The target is a PTS EIIA type-2 domain-containing protein from Staphylococcus.

Target sequence: MSHLFSKESVFVSNATSKEEVFAEVSEALIKSGVVKENFLEHVLEREKNYPTAISLANISKAYPNVAIPHTEPEFVNNTKIVPVKLTNSLVFQNMSSPHKDITVDFLFVILNADKASQVHLLSDLVAFFETQDKDALAEFFTLTDTDAIYDYLQANFKF

Starting minibinder sequence: EQDEDVEDAMKRLEEAEEKAKQGDPYAVFEFADMVFAFEIMFKGNEEMMEFFKEMEKIFEELMKQ

Backbone model:
């Protein structure tokens, strides 16, 4: 059983800006103790300076654009991946070209308390995107039931 | 447009590698982001995928020291 996902740390958000969804998710993560009280200000600052949105179209044109917001391990208590379905497409900046806007429909907030394993965690996420049944993963990105989101990831993210 | 993105990302990757050789503890964060971006950008290009897997291995060895 993977410890990367918790039912309590899966969200469906109707936020209308990235700042709003970061505040919403951070409040819940602080309350559950998986991040420190200053997590919000640091994840916001990092996203502004080092944007995390990227197109998955090279893997499948059916996949939405996603973002992987994260911050330094010193602001994180527990290693988790926190899925967030966005019911409104939100404007982020492109990870590889920060001057370009990109709209995203899904977030994977990366909570990594161990900086030595950051590269592995992100590589596992890429492998997940590349190895899933393309129709099934495309459908997954449309889910608006947090239990369904959790169940898919718990069953299929095996790295 | 995509060529410009690739050039920017390659420059950032080279800078992160050089900082890591100089002992910069934050180079891992920039390296990890760029490897993630390149793995997605170069999906299906075997030569580039092997290159980035080798770069991961090098960074892992550096972080053990």
């Amino acid at each position: 059983m993977s410890h990367l996902f918790s039912k309590e740390s899966v969200f469906v958000s109707n936020a209308t800006s990235k700042e709003e969804v970061f505040a919403e998710v951070s409040e819940a993560l602080i309350k559950s103790g998986v991040v420190k009280e200053n997590f919000l200000e640091h994840v916001l600052e990092r996203e502004k300076n080092y944007p995390t949105a990227i197109s998955l179209a090279n893997i499948s044109k059916a996949y939405p654009n996603v973002a992987i917001p994260h911050t330094e391990p010193e602001f994180v208590n527990n290693t988790k991946i926190v899925p967030v379905k966005l019911t409104n497409s939100l404007v982020f900046q492109n990870m590889s070209s920060p001057h370009k806007d990109i709209t995203v429909d899904f977030l994977f907030v990366i909570l990594n308390a161990d900086k030595a394993s950051q590269v592995h965690l992100l590589s596992d996420l890429v492998a997940f995107f590349e190895t899933q049944d393309k129709d099934a993963l495309a459908e997954f990105f449309t889910l608006t039931d947090t239990d369904a989101i959790y169940d898919y990831l718990q069953a299929n993210f095996k790295f | 447009e995509q060529d410009e993105d690739v050039e920017d990302a390659m420059k950032r990757l080279e800078e992160a590698e050089e900082k890591a050789k100089q002992g910069d503890p934050y180079a891992v964060f920039e390296f990890a982001d760029m490897v993630f971006a390149f793995e997605i950008m170069f999906k299906g290009n075997e030569e580039m995928m092997e290159f980035f897997k080798e770069m991961e291995k090098i960074f892992e060895e550096l972080m053990k020291q």

No experiment stands behind these structures or binding outcomes; all are computed predictions.

The first round made F29G+D33M in the binder's second helix. F29 had rested against target E72, P73 and K115, while D33 formed a salt bridge with target R46 and a hydrogen bond with H70. The interface after these edits was predicted to be far more stable, and this became the working design. The binder shifted, leaving G29 grazing target Q118, V119 and L122, and M33 against I68, M95 and L122. Removing a bulky ring may have let the helix settle while methionine reached a hydrophobic patch, though neither edit was tested alone.

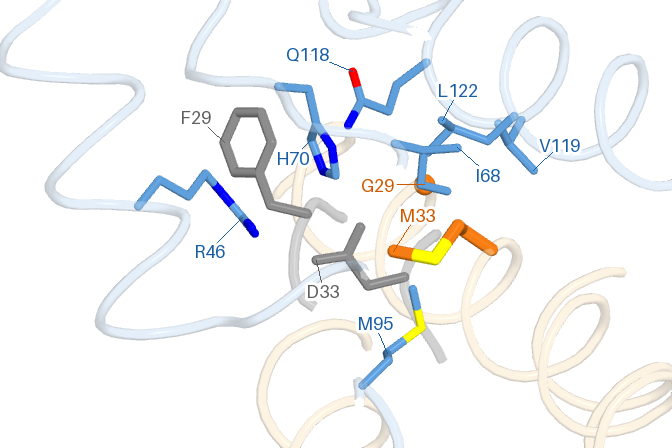
F29G+D33M near target R46, I68, H70, M95 and L122, with old side chains gray, new ones orange and target residues blue. Each close-up shows one of several predicted models, with close polar atoms joined by dashes; the text goes by what most predictions agree on, which may be fewer bonds.

Round 2 tried F38Y+M41Q, further along that helix. F38 lay against target M95 and S96; M41 touched target I54 and made a backbone hydrogen bond to N58. What the pair did was reduce predicted binding, and it was dropped. Y38 kept the same neighbours, while Q41 gained hydrogen bonds to target S55, N94 and S96 but lost I54. Polar contacts, which must compete with water, may have been a poor exchange for hydrophobic packing.

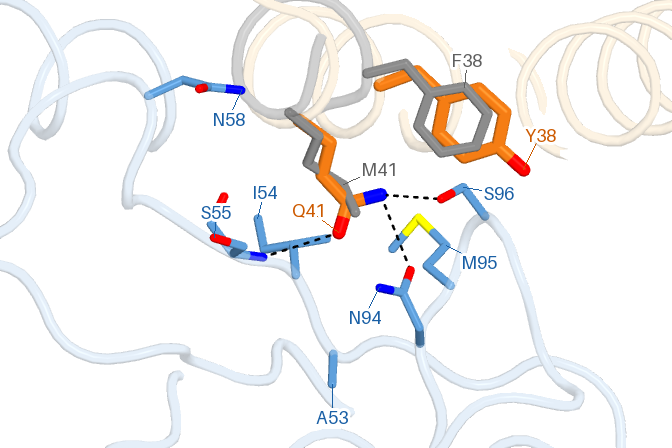
F38Y+M41Q near target I54, S55, N58, N94, M95 and S96.

Round 3 tried I40V+F42L. I40 met target L56, I59 and V126, with a backbone hydrogen bond to N58, and F42 touched target S96. Predicted affinity turned out far lower, and the pair was discarded. The binder could not be placed reliably, so lost packing from the smaller side chains was only a possible explanation.

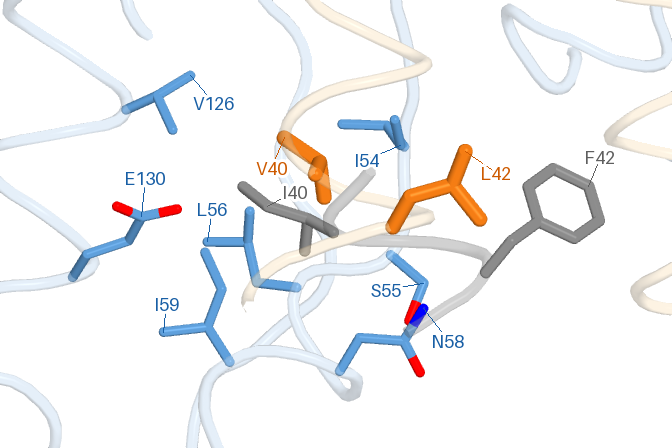
I40V+F42L near target L56, N58, I59 and V126.

Round 4 tried D5R in the first helix, where D5 formed a salt bridge with target K100. The D5R form was predicted to grip about as tightly, and was not kept. R5 only brushed target S97, suggesting that the salt bridge contributed little.

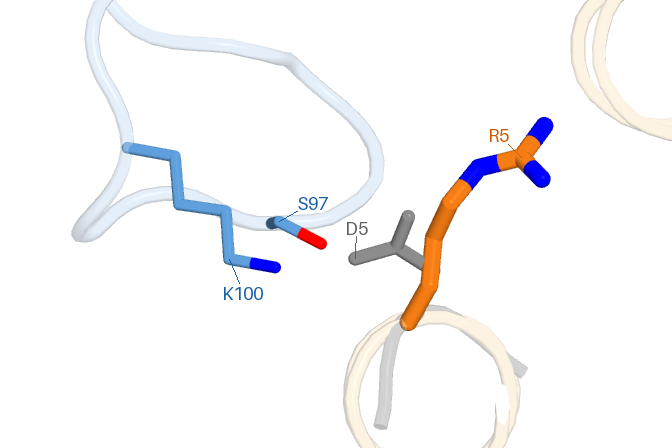
D5R near target S97 and K100.

Round 5 combined D8N+F38S. D8 touched and hydrogen-bonded to target S97, and F38 covered target M95 and S96. The modelled interface was far less stable, so the working design stood. No dependable binding arrangement emerged. Losing the large ring was a plausible cause, but the lost charge could also have mattered.

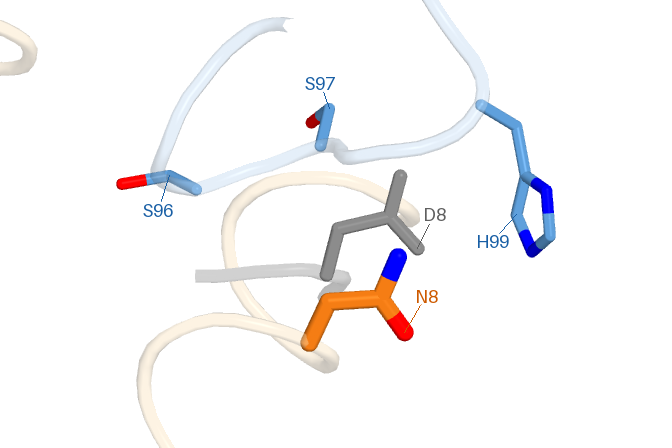
D8N near target S96, S97 and H99.

Round 6 tried R12F+M33I. R12, in the first helix, touched target P98, and M33 met target I68, M95 and L122. The edits reduced predicted binding and were set aside. F12 still touched P98, whereas I33 met target H70, Q118 and L122, losing I68 and M95. The shorter, branched isoleucine perhaps lacked methionine's reach.

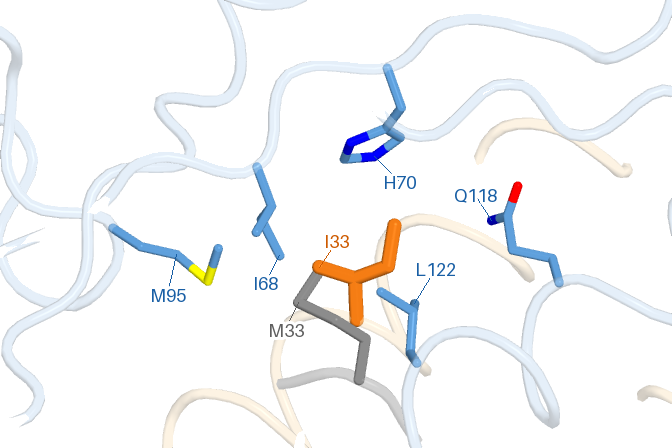
M33I near target I68, H70, M95, Q118 and L122.

Round 7 made Y26F, early in the second helix. Y26 hydrogen-bonded to target R46 and lay against it, T71, E72, P73, K115 and Q118. Predicted affinity turned out higher, and the edit entered the working design. F26 lost the hydrogen bond, K115 and Q118, but gained target H70. The ring apparently sat better without a hydroxyl to accommodate.

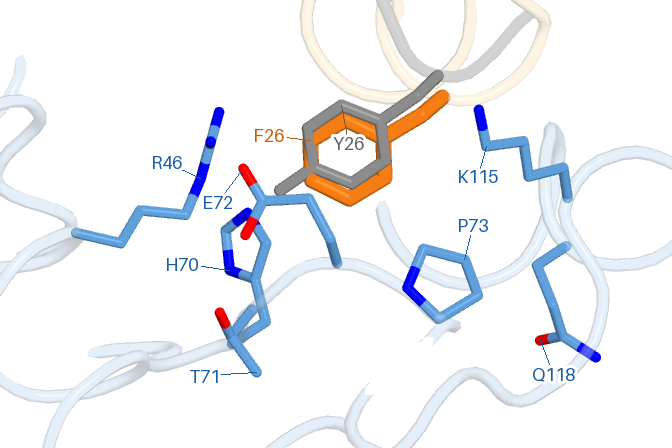
Y26F near target R46, H70, T71, E72 and P73.

Round 8 made M34K+F36R in the middle of that helix. M34 only grazed target M95, and F36 rested on target S123 and V126. This form was predicted to grip more tightly and became the working design. K34 now lay against M95, and R36 added target A127 to the earlier contacts. Both long side chains could plausibly pack with their carbon stems while leaving their charges in water.

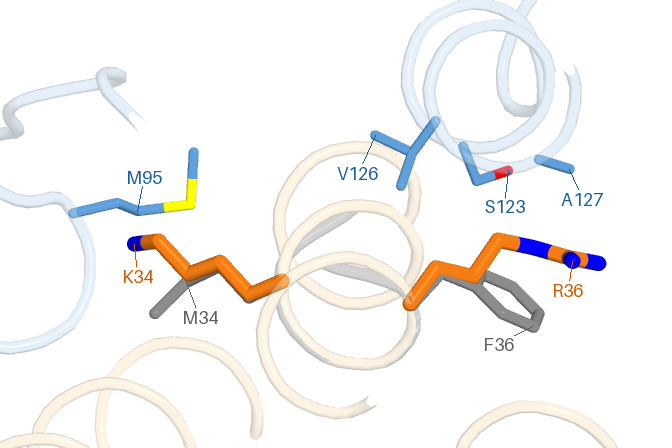
M34K+F36R near target M95, S123, V126 and A127.

Round 9 tried M41Y. M41 now touched target I54 and S55 and retained its backbone bond to N58. The interface was predicted to be less stable, so methionine stayed. Y41 kept only the backbone bond, while binder K34 and F42 lost their contacts with target M95 and S96. A rigid ring seemed to fit less well than a flexible chain.

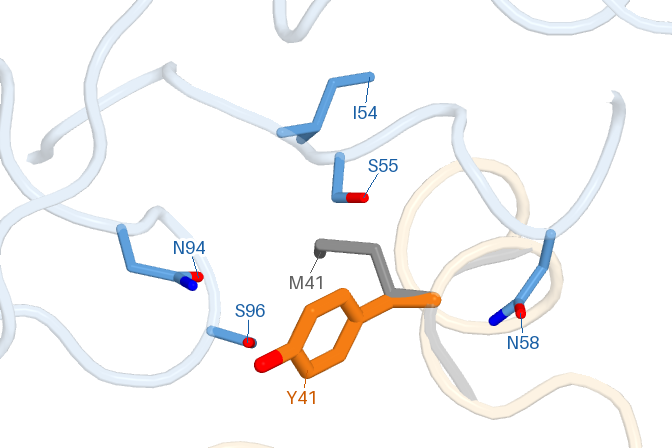
M41Y near target I54, S55, N58 and S96.

Round 10 tried R12A+G29S. R12 touched target S96 and P98, and G29 lay lightly against target V119 and L122. The pair left predicted binding about as it was and was not adopted. A12 made no lasting contact, while S29 touched V119 and hydrogen-bonded to its backbone. Either both changes were tolerated or a gain offset a loss.

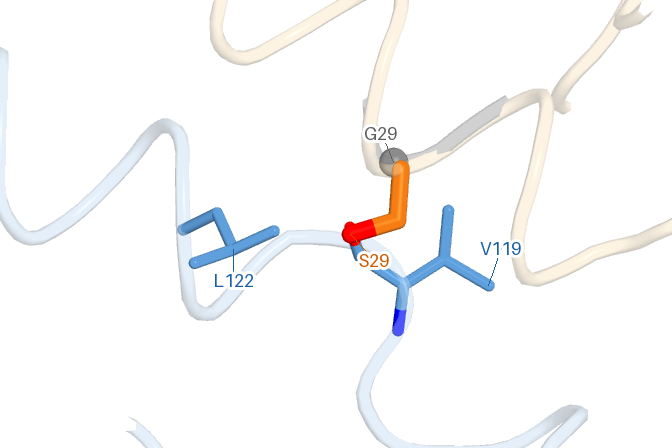
G29S near target V119 and L122.

Round 11 tried R36F+I40V. R36 spanned target S123, V126 and A127; I40 touched target I59 and E130 and made a backbone bond to N58. Computed affinity came out lower, and neither edit was kept. F36 retained only S123, while V40 met target L56, I59 and V126 without the backbone bond. Either loss could have contributed, and the result fitted both earlier rounds at these positions.

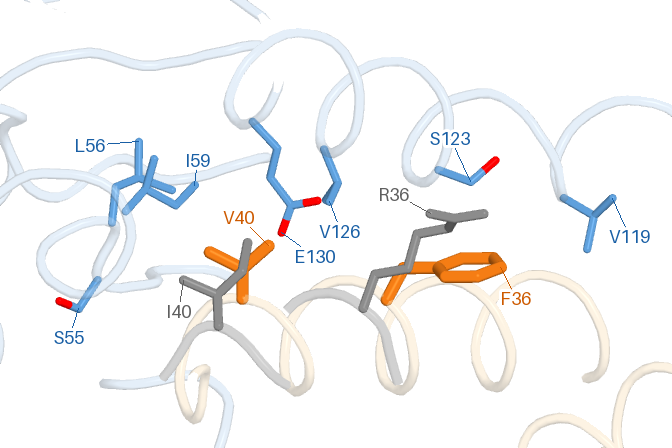
R36F+I40V near target L56, I59, S123, V126 and E130.

Round 12 tried E30I in the second helix. E30 formed a salt bridge with target R46 and both touched and hydrogen-bonded to H70. The E30I form was predicted to hold on about as tightly, and the working design was unchanged. I30 kept only the packing against H70, so the polar bonds may have done little more than repay the cost of shedding water.

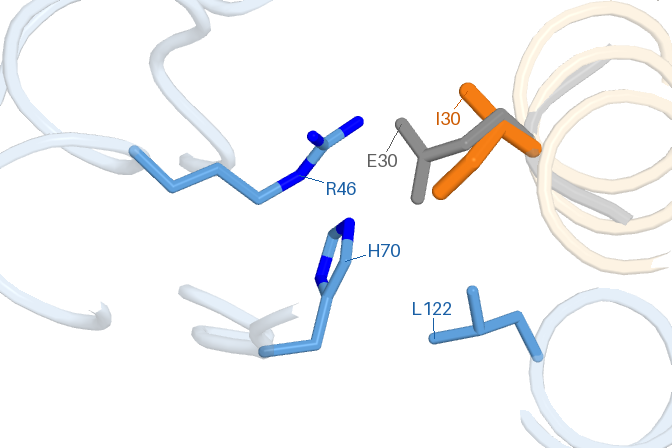
E30I near target R46, H70 and L122.

Round 13 combined F26Y+M41F. F26 lay against target R46 and H70 through P73, while M41 touched target I54 and S55. The predicted interface was far less stable, and the pair was rejected. Y26 regained the R46 hydrogen bond but lost H70, and F41 kept only its backbone bond to target N58. Both probably hurt, given the single edits in rounds 7 and 9.

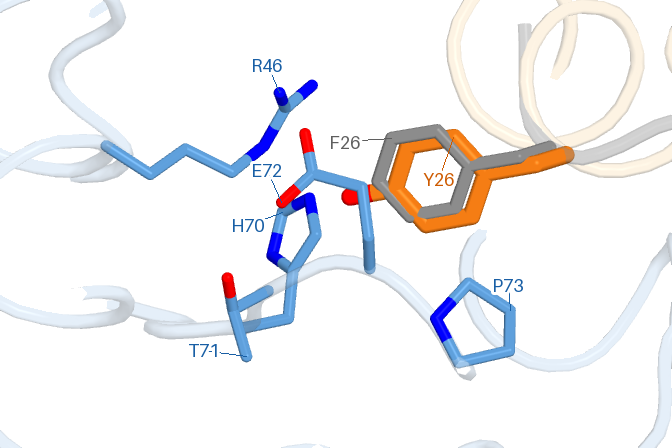
F26Y near target R46, H70, T71, E72 and P73.

Round 14 tried K19F+E30T. K19, in the first helix, hydrogen-bonded to target Y50, and E30 engaged target R46 and H70. The edits left expected binding roughly where it was and were not carried forward. F19 merely brushed Y50, and T30 had only faint contact with target R46, H70 and L122. Neither set of polar bonds appeared essential.

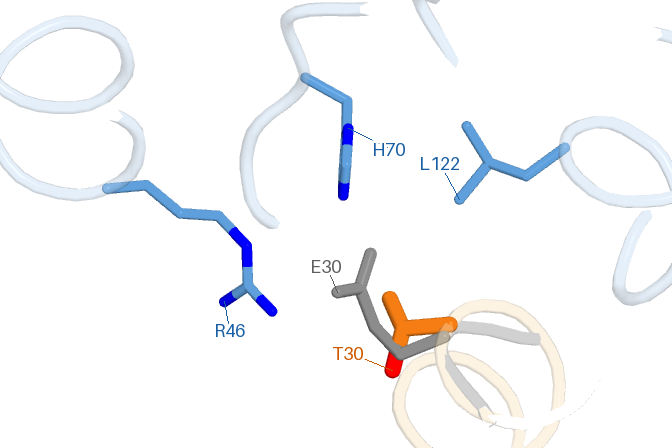
E30T near target R46, H70 and L122.

Round 15 tried M33Q+F38V. M33 met target I68, H70, M95 and L122, and F38 touched target M95 and S96. Predicted affinity turned out far lower, and both edits were discarded. The binder's placement became uncertain. A polar amide and a smaller side chain may have weakened the packing around target M95, though their effects could not be separated.

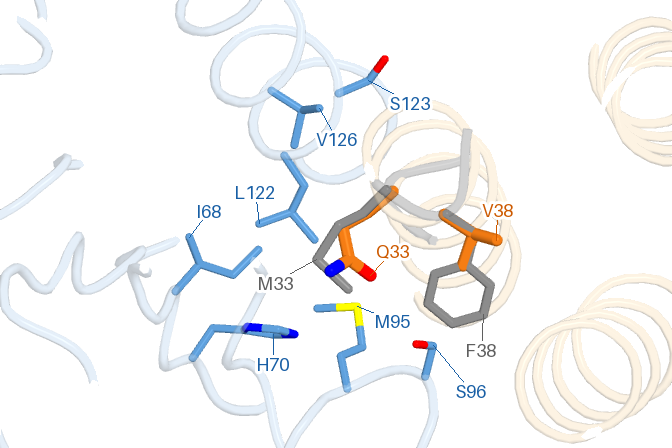
M33Q+F38V near target I68, H70, M95, S96 and L122.

Round 16 made A32L+E60N. A32, in the second helix, grazed target S123, while E60, in the third, had no persistent target contact. This form was predicted to grip more tightly and became the working design. L32 lightly touched target V119, H120 and S123, N60 remained out of contact, and binder R36 gained a hydrogen bond to the S123 backbone. Leucine may have improved the local fit, but the contacts gave no firm explanation.

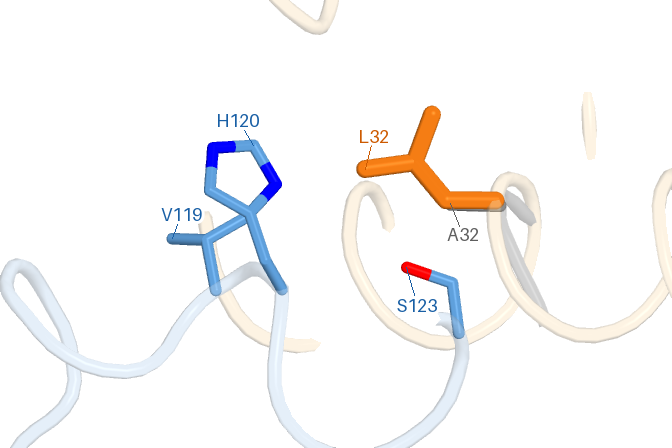
A32L near target V119, H120 and S123.

Round 17 tried A16Q+K43L. A16, in the first helix, made no steady target contact, and K43, in the loop after the second, touched target N58. The modelled interface was far less stable, and the pair was dropped. Q16 stayed out of contact and L43 added target I59. Elsewhere, binder K19 and R36 lost their hydrogen bonds, and binder E39 approached the like charge of target E130, suggesting an unfavorable rearrangement.

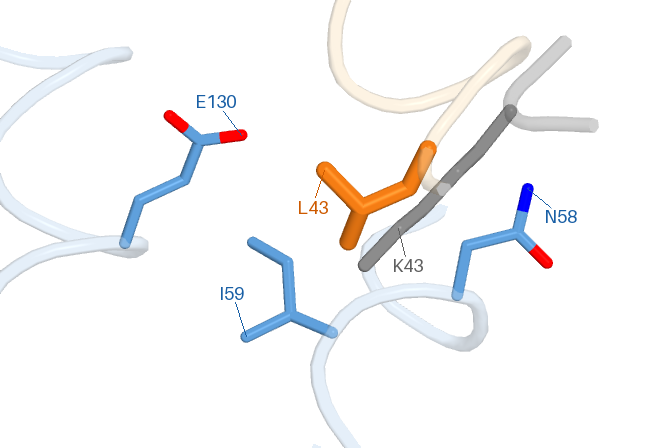
K43L near target N58, I59 and E130.

Round 18 tried K19L+K43L, replacing the lysines that hydrogen-bonded to target Y50 and touched target N58, respectively. The pair left predicted binding about the same and was not kept. L19 lost its contact, while L43 still touched N58. This tolerance pointed to A16Q as the likelier cause of the previous loss, perhaps through crowding within the binder.

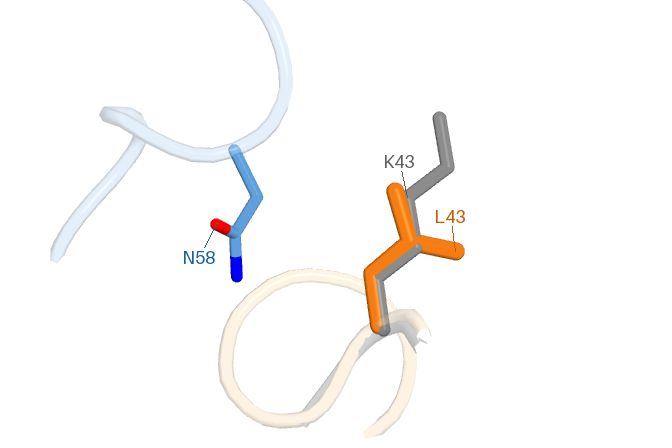
K43L near target N58.

The best design was the working design from round 16, carrying Y26F+F29G+A32L+D33M+M34K+F36R+E60N. It had a confidently modelled interface and was predicted to bind far better than the start.

Final sequence: EQDEDVEDAMKRLEEAEEKAKQGDPFAVGEFLMKVRAFEIMFKGNEEMMEFFKEMEKIFNELMKQ

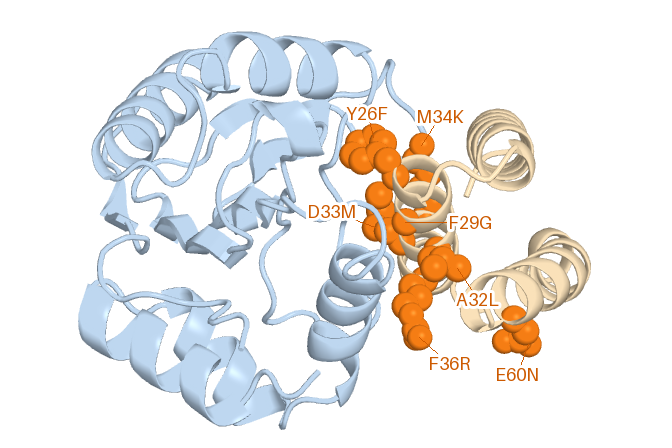
The whole final complex, with the target pale blue, the binder pale orange and the side chains that differ from the start as orange spheres.

Overall, the predictions favored an interface carried by the binder's second helix, with well-fitted hydrophobic side chains. The clearest preferences, each shown by a single edit, were phenylalanine over tyrosine at binder position 26, against target R46 and H70 through P73, and methionine over tyrosine at 41, beside target I54 and S55. Paired edits supported a small residue at 29, methionine at 33 reaching target I68, M95 and L122, phenylalanine at 38 over target M95 and S96, and isoleucine at 40 near target I59. They also favored long, positively charged side chains at 34 and 36, lying along target M95 and S123, V126 and A127, and possibly leucine at 32.

Binder positions 5, 19, 30 and 43 appeared tolerant, and extra hydrogen bonds or salt bridges were no reliable guide to predicted affinity. The predictions argued against rings at 41 and, less directly, against branched or polar residues at 33, smaller side chains at 38, 40 and 42, and glutamine at 16 or 41.